The target is a protein involved in plasmid replication-relaxation, from Micrococcales.

Target sequence, possibly a single domain: MMVQLTSRDEAMLEWLGVVRMADVDAIRWALAGLAGETSGSPVSRRKAQQWVARLAGVGLVDRARPNFQDGQVVWATHQAIGRGAPNLYRQTARHEVAVAAASARYLARGYEWFRDRRPGSTQEHQVDGVAIKGDRIELVEVELTPKTLHRYKAIHTNHATRMTTTGVTRVVYLCTPDAARVVAREADRFIFRTERPRLLTLPVLDVRGKWVGDDAPLWDDTAPSASEGGSSGMTVPTPLFEEAGR

Starting nanobody, numbered sequentially: DVQLVESGGGLVQAGGSLRLSCAASGFSFSAQRMYWGRQAPGKGREWVSGINWGGGDTAYASSVKGRFTISRDNAKNTLYLQMNNLKPEDTALYYCVKRLSFADTTSGGLDAYYYWGQGTQVTVSS

In silico complex, binder last:
């Protein structure tokens, strides 16, 4: 079979390599974002399933229905990206799918998505992802179950440091309701009042890591900027893709 | 190895035109958003323009909109910037820019997440 990939197909495969695995709902959002459709609406479930079937038919994606959720999880194959399949039985698999769901919604709003840097010391925390649009740098955390309380001091101290020294615009926690409450309470303890408004906690996930909440607060353009924290002098026109013709 | 090699810069009179090129290698060019950035003497880096994978969705800084046109040729792995009606304030080192899949420093600023080429100098005389 002759395989002709569109630029969107290639971008989708690269994205699956970054997030490792995604459910079909995340695929709907990622297809919208990577097609340049930055209106914040996903493609239909039928279009996402057709995309999965087409790429699976040529061996570039694979899928399974793991016990930890009700639907299919999709990943890019070794043929597509040079990586083996994710281990769907690891305790972290549900969390990885939830991170992909968050990533896809950011893509649909014109952000780019990155894995975070590796920590350089035990005092540094690696977040679940970094979302960048223009000069906005957002640290994104997915929290399905609250961490043990002693971990939050170091984590929130690291967040506050990044918001003041590295140009990070805000920290966003996408959580279950129980985790959101704990994260916010611990942030009140360890993040100084000038940075605290730049840490947003949203109870948008259920305990299975499915997106169930309203994400409208995530896209509030009145969020604090990183101007006081300053990056290395870098300036980016904003918003790059919201003003461009489609 | 990722490489972004810019060319086409030079000295031009105000009102003139230049076309910059960026030859890309070491990654799947057609899967990447691509950008032009610039750095004027004594100033910080700034974004100039961006373009999506297929070339159909573009964005520009307000200072260059209507004068500059970004384009790409995915078959040739080449990014372009057509610069018309050049002004002295366009004088800068112009960079071809792509996202990194992973940060390659412990820094958390924007420069940790983007690869900037060597740059090509554009000088606009009055």
């Amino acid at each position: 079979m002759m395989v002709q990939l569109t630029s969107r197909d290639e971008a989708m495969l690269e994205w699956l390599g970054v997030v490792r695995m995604a459910d079909v709902d995340a695929i709907r959002w990622a297809l919208a974002g990577l097609a340049g459709e930055t209106s914040g609406s996903p493609v239909s479930r039928r279009k996402a399933q057709q995309w999965v079937a087409r790429l699976a038919g040529v061996g570039l994606v694979d899928r399974a229905r793991p016990n930890f959720q009700d639907g299919q999880v999709v990943w890019a194959t070794h043929q597509a990206i040079g990586r083996g399949a994710p281990n769907l039985y690891r305790q972290t698999a549900r969390h990885e799918v939830a991170v992909a769901a968050a990533s896809a919604r950011y893509l649909a709003r014109g952000y780019e998505w990155f894995r975070d840097r590796r920590p350089g010391s035990t005092q540094e925390h690696q977040v679940d992802g970094v979302a960048i649009k223009g000069d906005r740098i957002e640290l994104v955390e997915v929290e399905l179950t609250p961490k043990t309380l002693h971990r939050y001091k170091a984590i929130h101290t690291n967040h506050a440091t990044r918001m003041t020294t590295t140009g990070v615009t805000r920290v966003v926690y996408l959580c279950t309701p129980d985790a959101a409450r704990v994260v916010a309470r611990e942030a009140d303890r360890f993040i100084f009042r000038t940075e605290r408004p730049r840490l947003l906690t949203l109870p948008v996930l259920d305990v299975r890591g499915k997106w169930v909440g309203d994400d409208a607060p995530l896209w509030d353009d009145t969020a604090p900027s990183a101007s006081e924290g300053g990056s290395s002098g870098m300036t980016v026109p904003t918003p790059l893709f919201e003003e461009a013709g489609r | 190895d990722v490489q972004l090699v810019e060319s086409g810069g030079g000295l031009v009179q105000a009102g003139g035109s230049l076309r910059l090129s960026c030859a890309a290698s070491g990654f799947s060019f057609s899967a990447q958003r691509m950008y032009w950035g610039r750095q004027a003497p004594g100033k910080g880096r700034e974004w100039v323009s961006g373009i999506n994978w297929g070339g159909g969705d573009t964005a520009y800084a307000s200072s260059v909109k209507g004068r500059f046109t970004i384009s790409r040729d995915n078959a040739k792995n080449t990014l372009y910037l057509q610069m018309n009606n050049l002004k002295p304030e366009d004088t800068a080192l112009y960079y071809c820019v792509k996202r990194l899949s992973f940060a390659d420093t412990t820094s958390g600023g924007l420069d940790a997440y983007y690869y900037w080429g060597q740059g090509t100098q554009v000088t606009v005389s009055s």

All structures and binding effects described here are predicted by computation, not measured in a laboratory.

The first candidate combines Q32H, G50N, I51V and F102I. Binder Gln32 in CDR1 hydrogen-bonds to target Glu14, CDR2's Gly50 and Ile51 graze target Phe241, and CDR3's Phe102 rests against target Arg115. The set is predicted to be deleterious relative to the starting incumbent. No reliable binding arrangement emerges, though losing the glutamine's hydrogen bond could contribute.

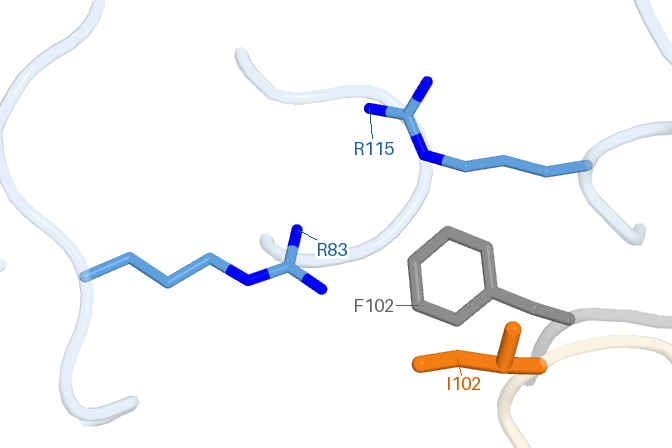
F102I beside target Arg83 and Arg115, with the old side chain gray, the new one orange and target residues blue. Here and below, any dashes link polar atoms that lie close in one sampled model; only those that persist from model to model count as bonds in the text.

Next come S28G, R33K, D57V and S101G. CDR1's Arg33 hydrogen-bonds to the backbone of target Gly110 and Tyr111 and lies against Glu112 and Phe241, while the other three sites make only glancing contacts. The predicted effect is deleterious, and the complex is uncertain. Lysine keeps the charge but may not reproduce arginine's spread of hydrogen-bond donors.

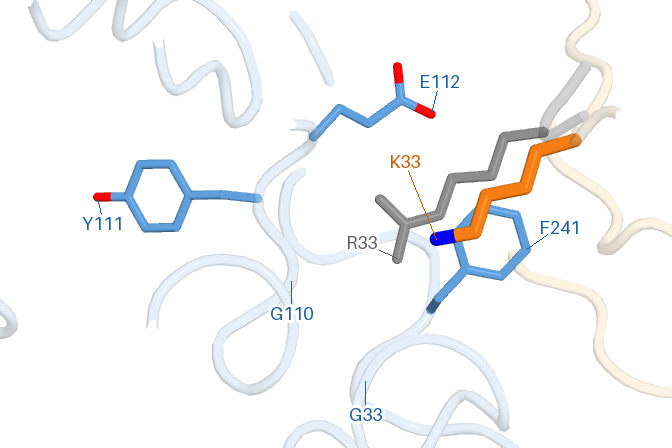
R33K with target Gly110, Tyr111, Glu112 and Phe241.

G50S and I51V are tested with two CDR3 swaps, L110V and Y113F. Binder Leu110 contacts target Ile132, Ile137 and Met234. Binder Tyr113 covers target Phe114, Val130 and Ile132 and hydrogen-bonds to Asp116 and Arg162. This candidate is predicted to be deleterious. Its placement is unresolved, but phenylalanine lacks the hydrogen-bonding hydroxyl, and valine offers less hydrophobic reach.

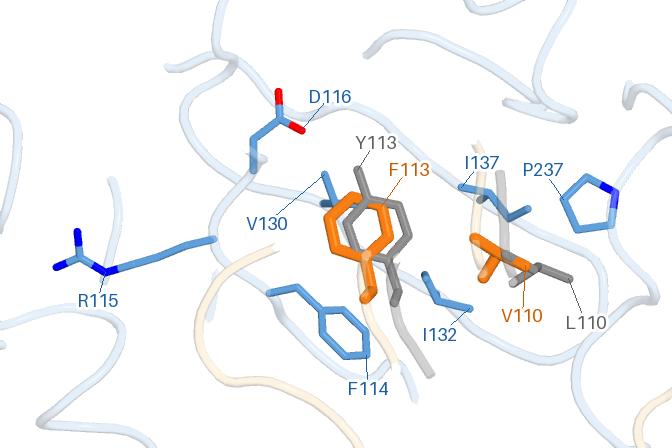
Y113F and L110V near target Phe114, Asp116, Val130, Ile132 and Ile137.

A31S, R33S and F102M alter the binder's Ala31, which sits against target Glu10, along with Arg33 and Phe102. Together they are predicted to be deleterious, with no dependable model of the complex. Serine is probably too short to replace the arginine's contacts, although the companion swaps may also matter.

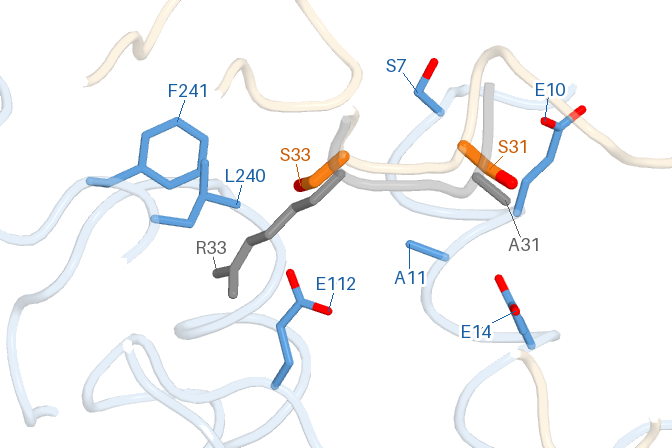
R33S and A31S with target Glu10, Glu14, Glu112 and Phe241.

Another candidate carries G56S, D57Q, R99Y and L110Y. The two CDR2 sites have little or no target contact. CDR3's Arg99 forms salt bridges with target Glu14 and Glu112, contacts Phe114 and bonds to the Trp113 backbone, while binder Leu110 occupies its hydrophobic patch. The prediction is strongly deleterious. No clear arrangement results; two bulky rings may fit poorly where flexible side chains stood.

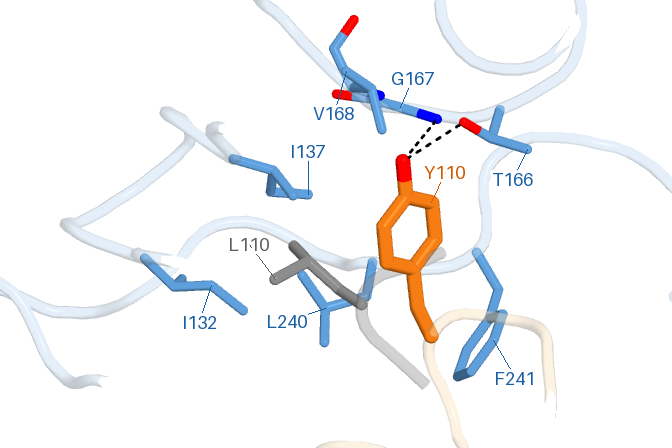
L110Y beside target Ile132, Ile137 and Phe241.

G54N and S101P replace a CDR2 glycine that skims target Ser7 and a CDR3 serine that brushes target Glu14, Phe114 and Arg115. The pair is predicted to be beneficial and becomes the incumbent. Binder Asn54 makes no lasting contact, but Pro101 meets target Val18 and forms a backbone hydrogen bond with Arg115. Binder Phe102 also reaches Val18, and binder Thr105 pairs backbones with target Arg118, while binder Arg33 loses one backbone bond. Proline may steady CDR3 alongside this target loop, though it is not tested alone.

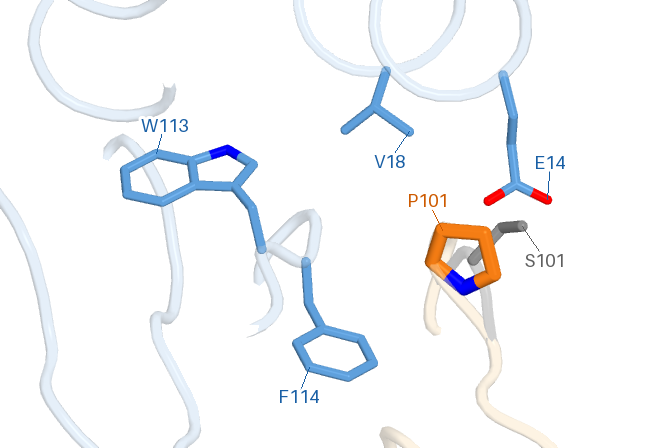
S101P with target Glu14, Val18, Trp113 and Phe114.

On that background, T105V and L110I change the threonine paired with target Arg118 and the leucine now touching target Ile137 and Val236. These conservative swaps are predicted to be deleterious. The complex is too uncertain to explain why, although a lost hydroxyl or altered branching could disturb the loop.

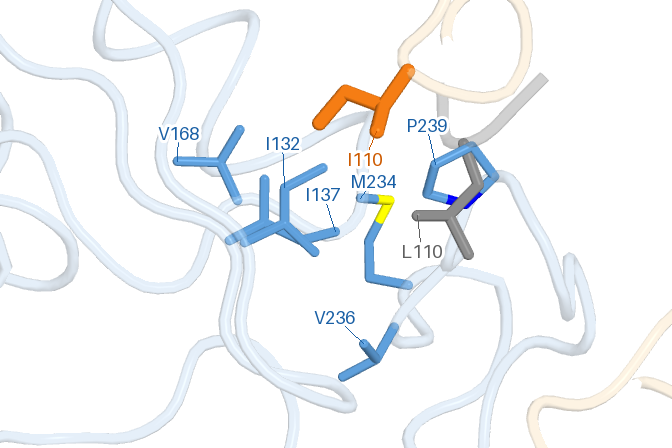
L110I near target Ile132, Ile137 and Val236.

S30R, R99N and F102E follow. CDR1's Ser30 hydrogen-bonds to target Ser7 and Glu10, binder Arg99 bridges its two glutamates, and binder Phe102 lies against target Gly17 and Val18. The trio is predicted to be beneficial, and all three swaps are carried forward. Binder Arg30 gains a salt bridge to target Glu10. Binder Asn99 gives up both salt bridges but hydrogen-bonds to target Glu112 and retains contact with Phe114. Binder Glu102 pairs with target Arg83 and Arg115 and bonds to the Val18 backbone. Better charge matching at binder positions 30 and 102 plausibly contributes.

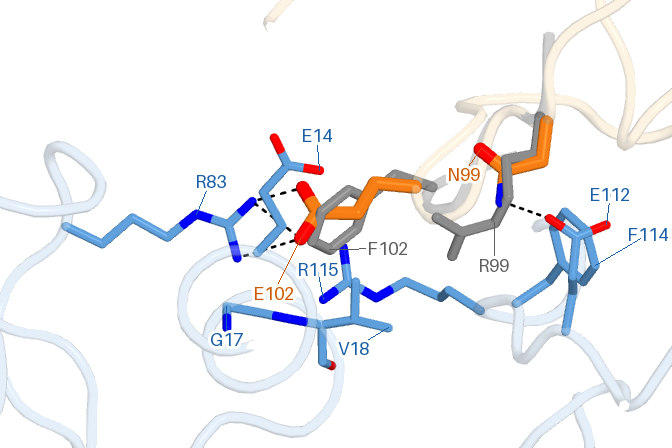
F102E and R99N with target Glu14, Val18, Arg83, Glu112, Phe114 and Arg115.

E102S and S107G replace that new glutamate and a CDR3 serine that lightly touches target Arg117. A strongly deleterious effect is predicted. The nanobody shifts, its Ser102 keeps only a contact with target Arg115, and its Gly107 has no stable partner. Binder Asp104 also loses a salt bridge to target Arg118. Fewer charge pairs and a more flexible loop may together be responsible.

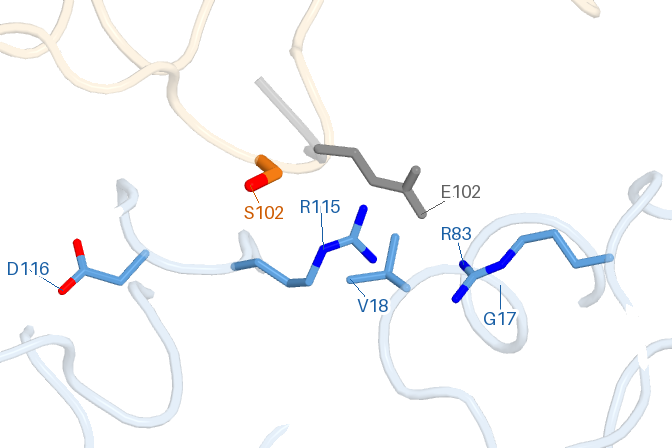
E102S beside target Val18, Arg83 and Arg115.

D104L and Y113W address the aspartate paired with target Arg118 and the tyrosine that covers the hydrophobic patch while bonding to target Asp116. They are predicted to be strongly deleterious. In a shifted complex, binder Leu104 finds no steady contact. Binder Trp113 still covers the patch but bonds to the target's Arg115 backbone instead, and binder Glu102 loses target Arg83. Removing an acid beside an arginine and enlarging a fitted ring are both plausible costs.

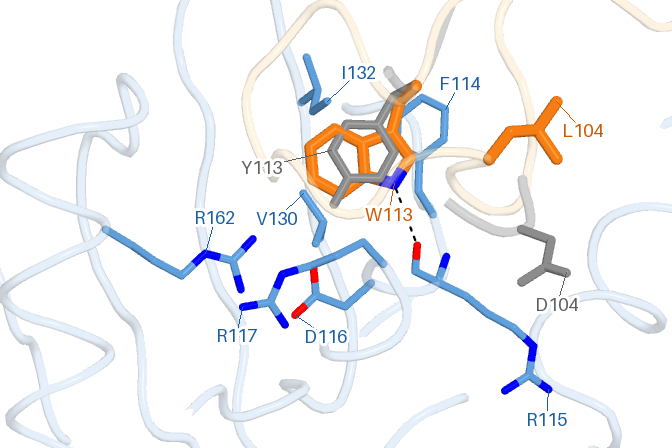
Y113W and D104L with target Phe114, Arg115, Asp116, Val130 and Ile132.

S28T, W53Q, E102S and T105S are combined next. CDR1's Ser28 hydrogen-bonds to target Glu10, and CDR2's Trp53 contacts target Ser7 and Leu34. Binder Glu102 holds its two arginines, and binder Thr105 touches target Arg117 while pairing with Arg118. The combination is predicted to be beneficial, making it the incumbent. The nanobody repositions, with its Thr28 against target Glu10 and its Ala31 gaining target Glu14. Binder Ser105 keeps the backbone bond, while Gln53 and Ser102 only skim the surface. These contacts do not readily explain the gain, but they show that the salt bridges from binder position 102 are dispensable in this setting.

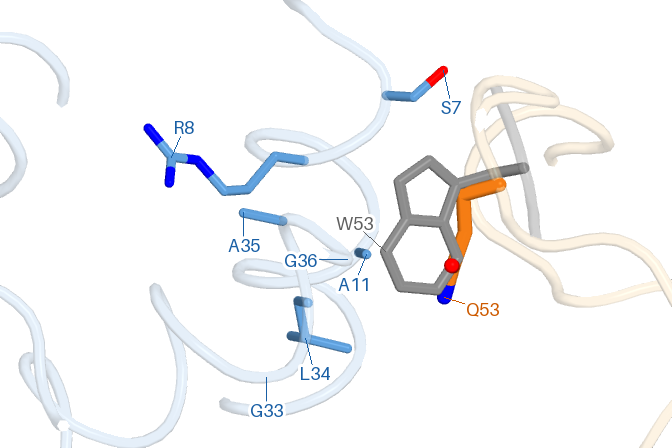
W53Q near target Ser7, Ala11 and Leu34.

T28G, A31I, I51A and G108A change two CDR1 residues lying against target Glu10, a CDR2 isoleucine without steady contact, and a CDR3 glycine grazing target Arg117, Arg162 and Thr166. The result is predicted to be strongly deleterious, with no trustworthy placement. Isoleucine may crowd the target helix where alanine fits.

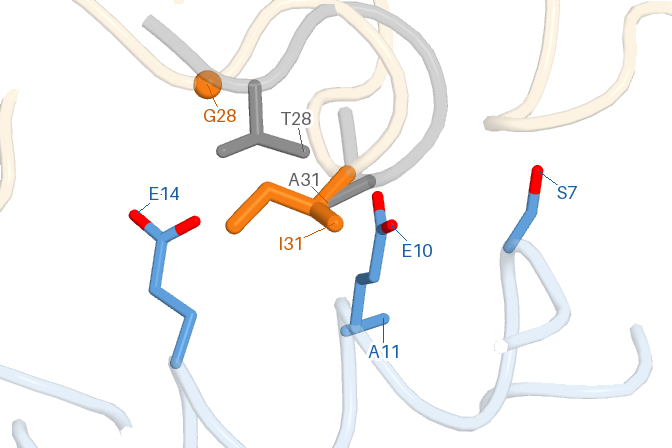
A31I and T28G with target Ser7, Glu10, Ala11 and Glu14.

R30F, A59L and Y113L replace the arginine contacting target Leu5, Ser7 and Glu10, a CDR2 alanine with no regular partner, and the tyrosine bonded to target Asp116. This set is predicted to be strongly deleterious. Although the complex is unresolved, the new side chains can supply neither the salt bridge nor the hydroxyl bond, which may account for the loss.

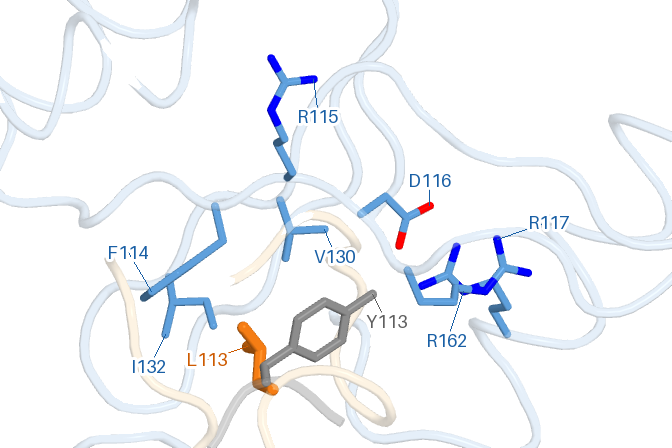
Y113L beside target Phe114, Asp116, Val130 and Ile132.

Y35L, D57Y, P101L and G108Q involve the CDR1 tyrosine bonded to target Glu112, the proline paired with target Arg115, and two sites with little or no contact. The predicted outcome is strongly deleterious. As the nanobody shifts, its Leu35 trades target Glu112 for Leu240, its Tyr57 reaches target Gly36 and Ala244, and its Gln108 makes only faint contacts. Binder Leu101 keeps the backbone bond and adds packing, but binder Asp104 and Ser105 lose their bonds to target Arg118. The added packing apparently cannot repay the lost polar anchors.

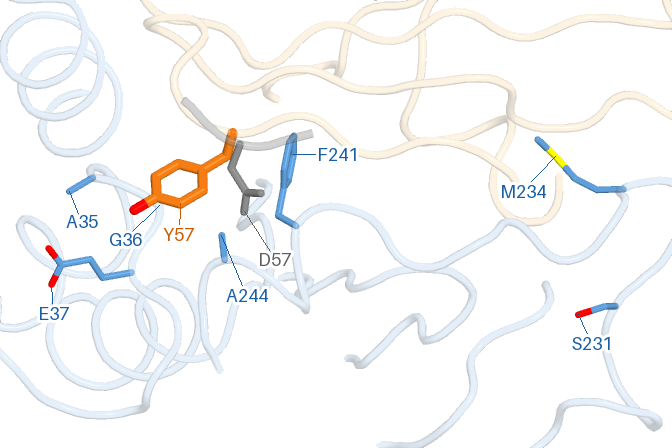
D57Y near target Gly36, Phe241 and Ala244.

The best design overall is the incumbent, carrying S28T, S30R, W53Q, G54N, R99N, S101P, F102S and T105S. Its interface is confidently modelled, and it is predicted to be a large improvement on the start.

Final sequence: DVQLVESGGGLVQAGGSLRLSCAASGFTFRAQRMYWGRQAPGKGREWVSGINQNGGDTAYASSVKGRFTISRDNAKNTLYLQMNNLKPEDTALYYCVKNLPSADSTSGGLDAYYYWGQGTQVTVSS

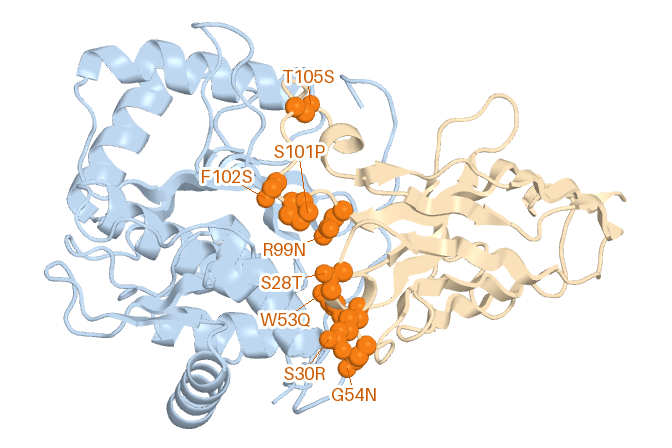
The whole final complex, with the target pale blue, the binder pale orange and side chains that differ from the start as orange spheres.

The predictions favor a binder that meets the target's acidic residues with positive or hydrogen-bonding side chains. Binder Arg30 and Gln32 serve target Glu10 and Glu14, with a compact Ala31 between them. Binder Arg33, Tyr35, Asn99 and Tyr114 surround target Glu112. Along the target loop from Arg115 to Arg118, the favored CDR3 offers Pro101, an acidic Asp104 and a small polar residue at 105.

The target's hydrophobic patch of Phe114, Val130, Ile132 and Ile137 suits binder Leu110 and Tyr113, whose hydroxyl also reaches target Asp116. Binder framework residues Arg45, Trp47 and Trp116 enclose target Phe241, while binder positions 53 and 102 need not be large.

Because every swap comes with others, preferences at single positions remain inferences. The predictions nevertheless argue against trading polar anchors for hydrophobic bulk, shortening binder Arg33, or reshaping binder Leu110 and Tyr113, even conservatively.